How does a helix grip a surface where a few greasy side chains sit among many charged and polar ones? It has to cover the hydrophobic patch while offering partners to the polar groups that binding takes away from water. That is the problem posed by this site on a DUF4262 domain-containing protein from Micromonosporaceae.

The target sequence: MRGRNWQPTERTGGPIDEVFDNLRQNIPHLLIERLDVTHPSDDDNVYFLGVSPRPDLVQIDTAPHGQPPFIIEADQRIVTDDPLHAATTTRAWLDQLTA

The starting design, an 80-residue minibinder: NLIAEIKAELENLLKQSKPLVSLRKSFKIKKSDFHDEIDEYIEENPDMTEEEKKELWEELDKVLADFQERLREIIEKRNQ

Predicted structure:
Amino acid sequence: MRGRNWQPTERTGGPIDEVFDNLRQNIPHLLIERLDVTHPSDDDNVYFLGVSPRPDLVQIDTAPHGQPPFIIEADQRIVTDDPLHAATTTRAWLDQLTA
Amino acid sequence: NLIAEIKAELENLLKQSKPLVSLRKSFKIKKSDFHDEIDEYIEENPDMTEEEKKELWEELDKVLADFQERLREIIEKRNQ
């Protein structure tokens, strides 16, 4: 398993939850997977977003517990502390990559 | 040896035709697998000194850092 589905009911407890809620409300068939690694040296605060049936279009990194800074990466890379900026950027890039 | 095998697996990853995000995802997964393999190797070789264990981890870290830099360069080329 390269990642596991991040379900709509799952919460990090941090502002990234707002980002995912916004994206799910605005993008039909949104896919969110969280990196599934278990070794204590590995950072699993990494999410892969796509639009069914296309996975892995945009990557989002957070600090532990879903905290900023948010690193949004696809062909471009931005860093932001603002959940709204993260959501609008991610949506824009997903729209472009699926057009 | 173990590090040489890890290098070979990373080279094979670069040969795959994947979107950039998928390639980055695959690398992160393999990195975690390699960390587990080092732990297993150390368990299987209880006579290793603390210095030998440290050297093994440092050698792995160098290989992973070099690969990460190569991946960054590939991403920059694809974006041009």

The binder's second helix lies across target strands carrying Glu33, Val46 and Phe48, and reaches a loop running from Val37 to Asp42. Each design mutates the template, meaning the best design so far, and is compared with it. All structures and outcomes here are computed from models of the interface, not measured.

## Arginine at 32

Does S32R affect binding? The binder's Ser32 packs against the target's Val37 and hydrogen-bonds to its Asp42.

It seems to: predicted binding weakens sharply, and the complex has no reliable arrangement. Arginine might look like a good partner for Asp42, but it is probably too long for a spot so close to the loop.

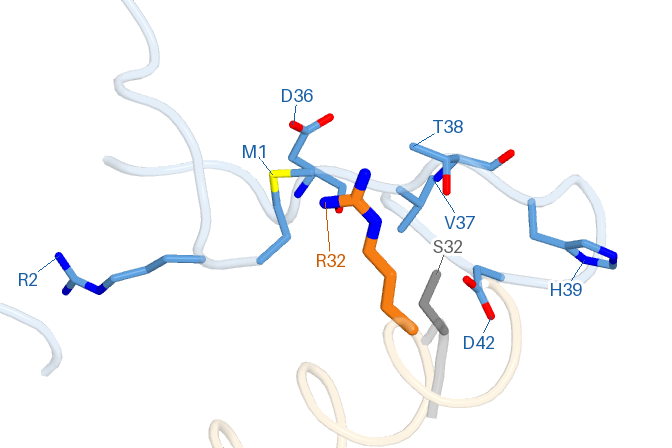
S32R beside target Val37, Thr38, His39 and Asp42, with the old side chain in gray, the new one in orange and target residues in blue. Only one of the repeated predictions is pictured each time, with dashes for its possible hydrogen bonds; the discussion ignores those that don't recur across predictions.

## Methionine at 25

How is binding affected by K25M? The binder's Lys25 lies against the target's Phe48 and Arg2 and forms salt bridges with Glu33 and Asp56.

Very negatively, in the prediction, which no longer places the binder with confidence. Methionine offers a similar reach without the charge, so the salt bridges are probably what it cannot replace.

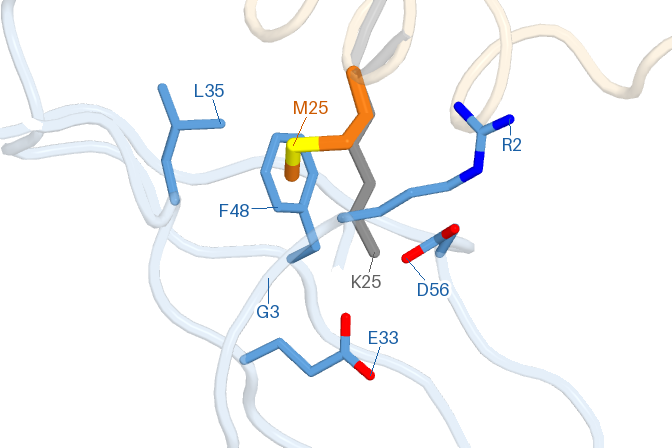
K25M, laid onto the template's pose, near target Glu33, Phe48 and Asp56.

## Histidine at 31

Would you keep K31H or drop it? The binder's Lys31 only grazes the target's Asp42.

Drop it; predicted binding suffers badly and the docking becomes uncertain. Losing a positive charge near Asp42 may matter, but so faint a contact hardly explains it.

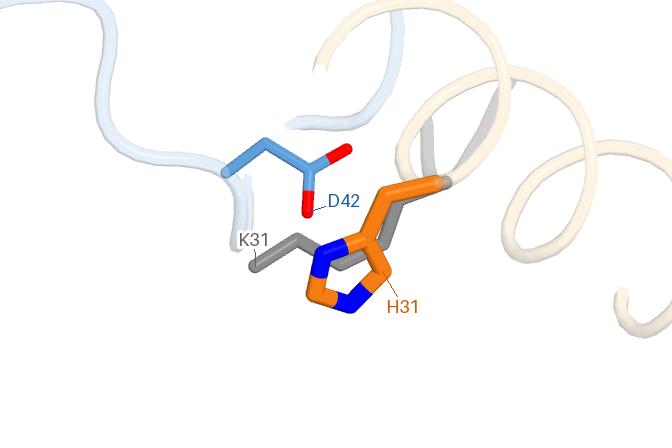
K31H near target Asp42.

## Histidine at 36

Does D36H damage the interface? The binder's Asp36 just brushes the target's His39.

No, it is predicted to benefit binding. His36 packs against the target's Thr38, which also gains a hydrogen bond from the binder's Asp33. The ring plausibly gives the loop a broader surface to rest on. D36H joins the template.

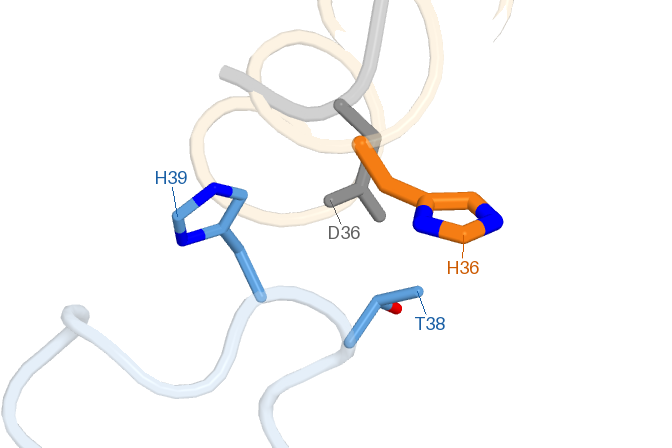
D36H beside target Thr38 and His39.

## Aspartate at 32

Does S32D make a difference? In this template, the binder's Ser32 touches the target's Val37 and hydrogen-bonds to Asp42 and the backbone of Thr38 and His39.

It seems to: predicted binding improves. Asp32 keeps the backbone bonds and adds a salt bridge to the target's Arg2. The binder's His36 now hydrogen-bonds to Thr38, replacing Asp33 there, and to the His39 backbone, while its His35 reaches the target's Ser41. A short carboxylate suits exposed backbone NH groups, which may outweigh the like charge of nearby Asp42. S32D is carried forward.

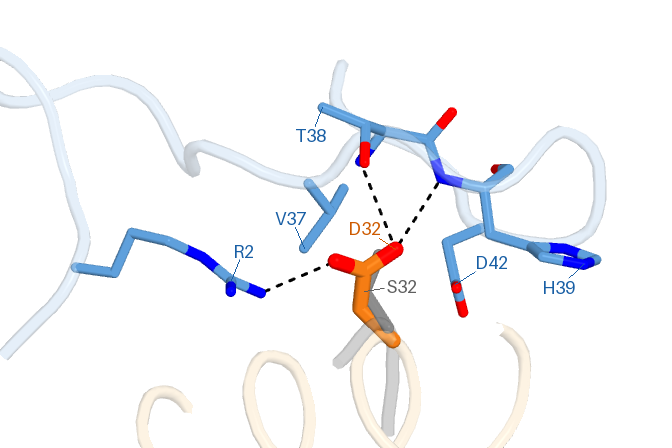
S32D among target Arg2, Val37, Thr38, His39 and Asp42.

## Tyrosine at 28

What does K28Y do to binding? The binder's Lys28 rests on the target's Leu35 and Val46.

The predicted effect is negative. Tyr28 keeps both contacts, adds the target's Phe48 and hydrogen-bonds to Gln59, so a contact tally would mislead here. Lysine's flexible chain and positive charge may simply suit this acidic target better.

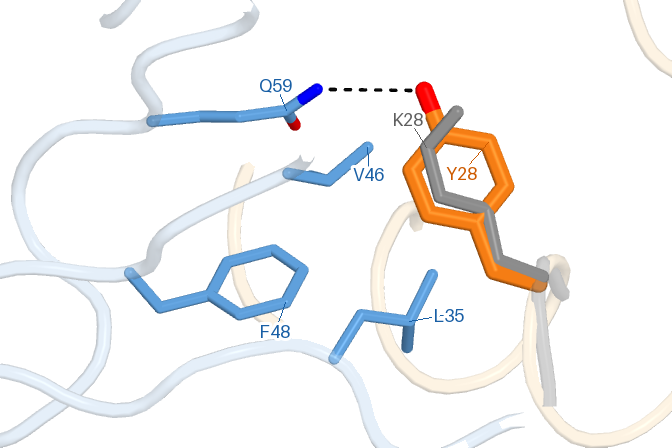
K28Y against target Leu35, Val46, Phe48 and Gln59.

## Positions 32, 33 and 35

Would you keep D32A/D33E/H35N? The binder's Asp32 holds the target loop's backbone, both it and Asp33 pair with the target's Arg2, and His35 contacts the target's His39, Ser41 and Asp42.

Drop it; modelled binding suffers greatly, with no trustworthy pose. Alanine cannot make Asp32's side-chain hydrogen bonds, but with three mutations at once the blame cannot be assigned.

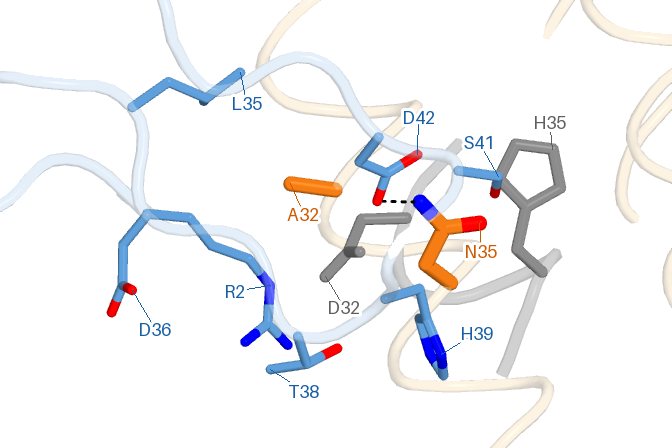
D32A and H35N near target Arg2, Thr38, His39, Ser41 and Asp42.

## Isoleucine at 20

Does L20I harm the interface? The binder's Leu20 has no consistent contact with the target.

No, predicted binding holds about level. Ile20 also stays clear, although the neighboring Val21 picks up the target's Leu57. A conservative swap away from the contact surface probably changes little, and the template keeps leucine.

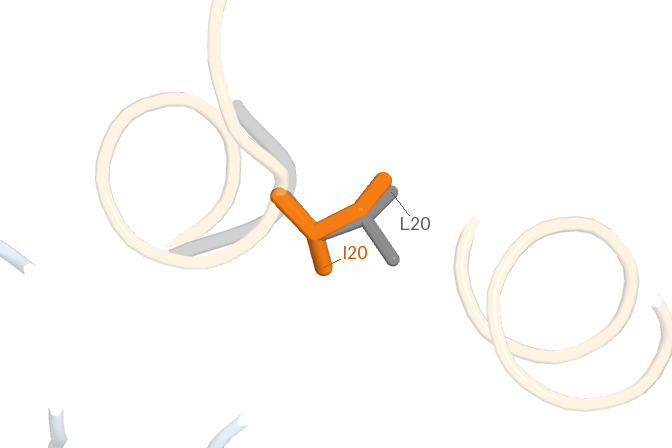
L20I, with no target residue close enough to draw.

## Positions 24, 33 and 35

Does R24L/D33S/H35N affect binding? The binder's Arg24 forms a salt bridge with the target's Glu73, its Asp33 forms one with Arg2, and its His35 sits against His39, Ser41 and Asp42.

It seems to: computed binding weakens. Leu24 still touches Glu73 but cannot pair with its charge, Ser33 loses the target, and Asn35 keeps His39 and Asp42 but not Ser41. The binder's Val21 packs more widely, while Ser22 and His36 each lose a hydrogen bond. The missing salt bridges are plausible causes, though no mutation is isolated here.

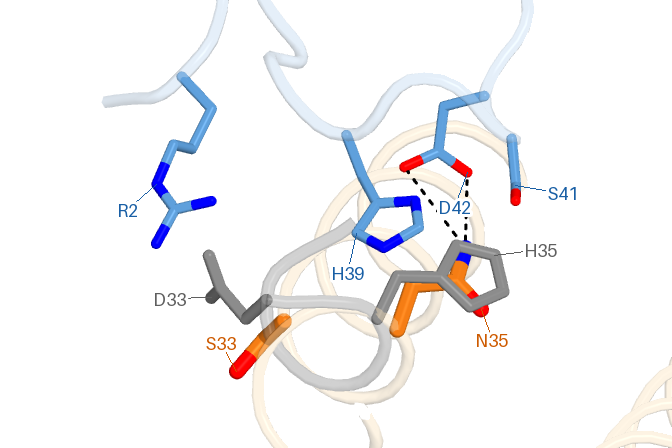
H35N and D33S near target Arg2, His39, Ser41 and Asp42.

## Asparagine at 36

How does binding respond to H36N? The binder's His36 packs on the target's Thr38 and His39 and hydrogen-bonds to both.

Negatively, according to the model. Asn36 still bonds to Thr38 and touches His39, but loses the Thr38 packing and the bond to the His39 backbone. Like the original aspartate, it probably covers too little of the loop.

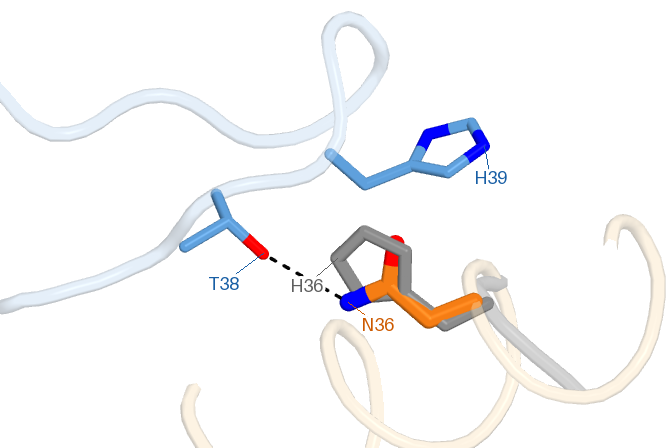
H36N beside target Thr38 and His39.

## Glutamate at 32

Is D32E one to keep or drop? The binder's Asp32 bonds to the backbone of the target's Thr38 and His39 and pairs with Arg2.

Drop it; predicted binding falls steeply. Glu32 still reaches the backbone and still sits near Asp42, but the Arg2 salt bridge goes. So do the bonds from the binder's Ser22 to target Asp56 and from His36 to the His39 backbone. The extra carbon may shift the helix, which fits with serine and aspartate faring much better here than glutamate or arginine.

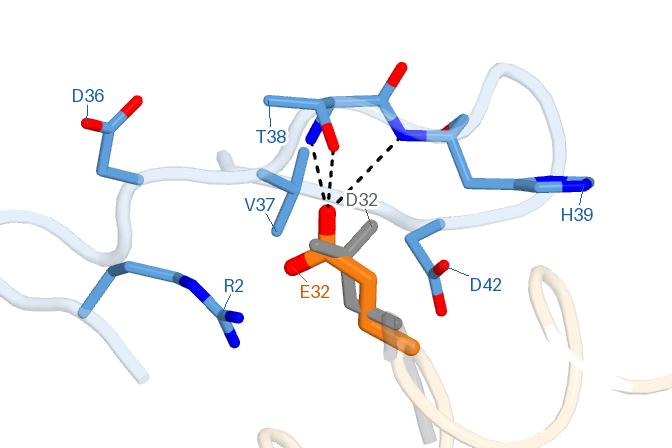
D32E among target Arg2, Val37, Thr38, His39 and Asp42.

## Threonine at 22

Does S22T damage the interface? The binder's Ser22 hydrogen-bonds to the target's Asp56.

Yes, binding is expected to suffer. Thr22 only skims Asp56 and the target's Met1, and the hydrogen bond is gone, though the binder's Ile29 now touches Met1. Threonine's branch restricts its orientation in a helix and may turn the hydroxyl away.

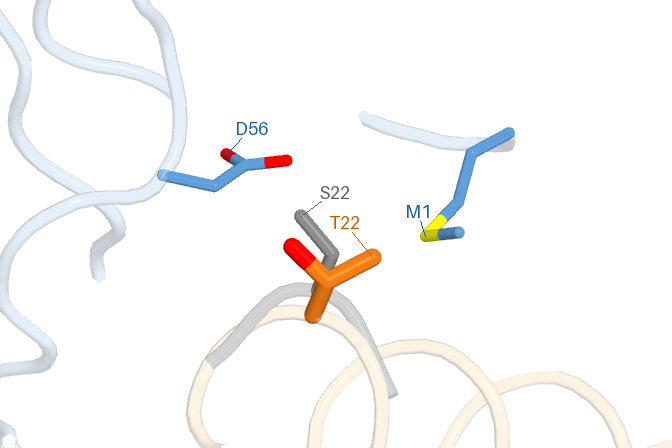
S22T near target Met1 and Asp56.

## Glutamine at 28

Does K28Q change binding? Again the residue replaced is the binder's Lys28, lying across the target's Leu35 and Val46.

It seems to: predicted binding weakens greatly. Gln28 keeps Leu35 but loses Val46, and the binder's Ser22 lets go of target Asp56. New contacts elsewhere do not appear to compensate. Both tyrosine and glutamine remove the charge, and glutamine also offers less hydrophobic surface, which may explain its larger drop.

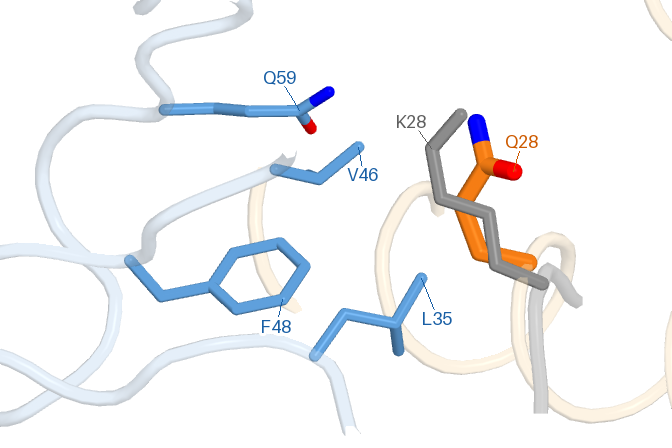
K28Q near target Leu35, Val46, Phe48 and Gln59.

## Asparagine at 35

How is binding affected by H35N alone? The binder's His35 packs on the target's His39 and Ser41 and hydrogen-bonds to Asp42.

Negatively, in the prediction. Asn35 keeps His39 and Asp42 and trades packing on Ser41 for a hydrogen bond, while the binder's Lys31 gains a salt bridge to Asp42. The contacts give no clear reason, though the ring may fit the loop better. This mutation could have contributed to both earlier triple mutants' losses.

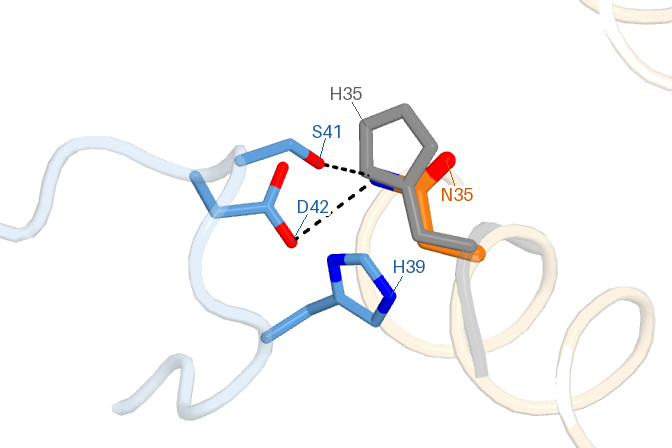
H35N beside target His39, Ser41 and Asp42.

## Glycine at 39

Would you keep D39G or drop it? The binder's Asp39 hydrogen-bonds to the target's His39.

Drop it; modelled binding suffers. Gly39 makes no lasting contact, and the binder's Asp32 and His35 lose their packing on the target's Asp42 and Ser41, respectively. Glycine removes a bonding partner and may also loosen the helix.

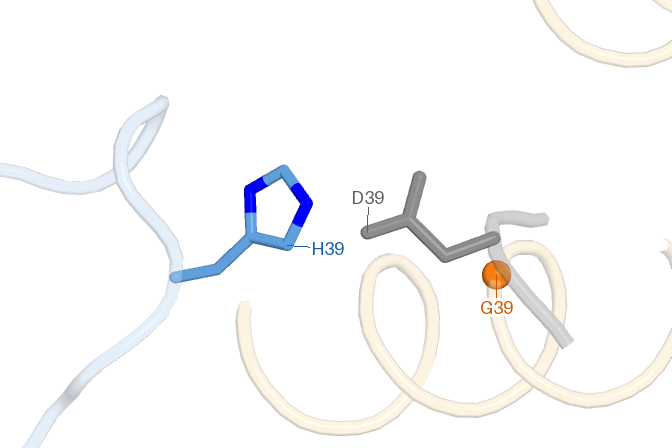
D39G near target His39.

## Positions 20, 29 and 75

Does L20I/I29K/I75A hurt the interface? The binder's Ile29 packs against the target's Arg2, while its Leu20 and Ile75, the latter on the third helix, make no regular contact.

No, it is predicted to benefit binding. Lys29 forms a salt bridge with the target's Glu33 and packs on Leu35. Ile20 grazes the target's Asp75, Ala75 stays out of contact, and the binder's Val21 gains target Leu57. Since L20I alone changed little, I29K is an appealing explanation, but it is not separated from I75A or from a combined effect. All three enter the template.

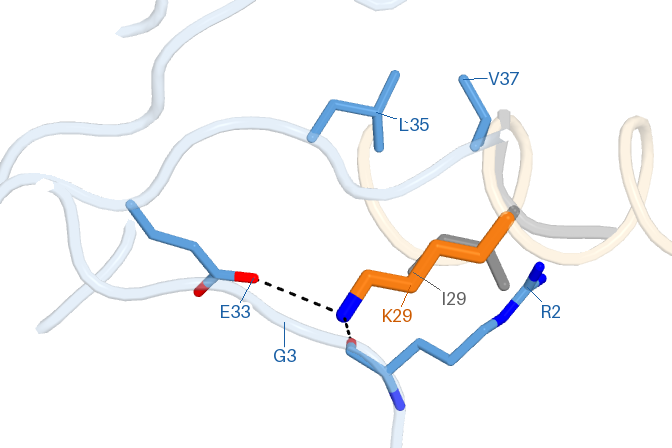
I29K near target Arg2, Glu33, Leu35 and Val37.

## Serine at 79

Does N79S affect binding? The binder's Asn79, on the third helix, packs against the target's Asp75 and hydrogen-bonds to its backbone.

It doesn't appear to: the prediction is about the same. Ser79 loses the bond and hardly reaches Asp75, suggesting that this peripheral contact adds little. The template keeps asparagine.

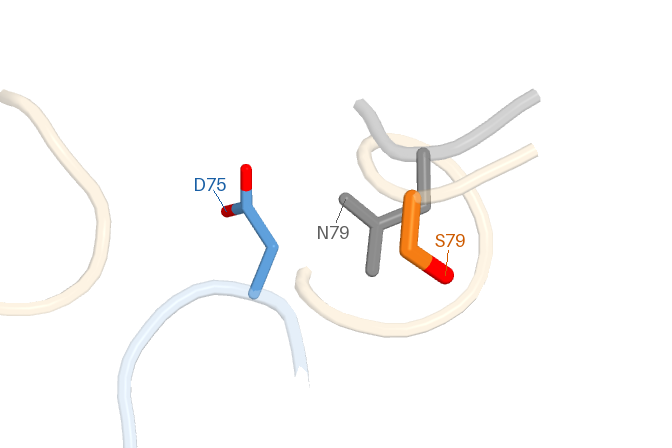
N79S beside target Asp75.

## What the target wants

The best design carries L20I/I29K/S32D/D36H/I75A. It has a confidently modelled interface and is predicted to bind far better than the start.

Its sequence: NLIAEIKAELENLLKQSKPIVSLRKSFKKKKDDFHHEIDEYIEENPDMTEEEKKELWEELDKVLADFQERLREIAEKRNQ

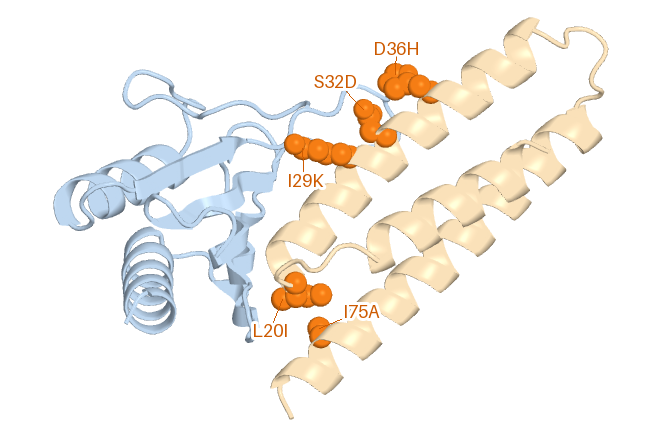
The final complex, with the target in pale blue, the binder in pale orange and the side chains that differ from the start as orange spheres.

Along the target's strands, the predictions favor long, positive side chains that can both pack and pair with acids. The binder's Lys25 covers Phe48 while bridging Glu33 and Asp56, and its Lys28 lies over Leu35 and Val46. Lys29 and Arg24 pair with the target's Glu33 and Glu73, though neither was tested alone. Beside them, the binder's Val21 packs on the target's Phe48 and Leu57, and Ser22 offers a small hydroxyl to Asp56.

At the target's loop, the predictions favor a short polar residue at binder position 32, with aspartate the best tried. Its backbone bonds persist in the final model, whereas its salt bridge to Arg2 does not. Histidines at binder positions 35 and 36 and an aspartate at 39 complete the hold on the loop. Positions 20 and 79 tolerate the conservative swaps tried.

The predictions argue against long side chains at 32, replacing the lysines at 25, 28 or 31 with neutral residues, trading either histidine for asparagine, and putting threonine at 22 or glycine at 39. On this surface, matching length and charge appears to matter more than adding contacts.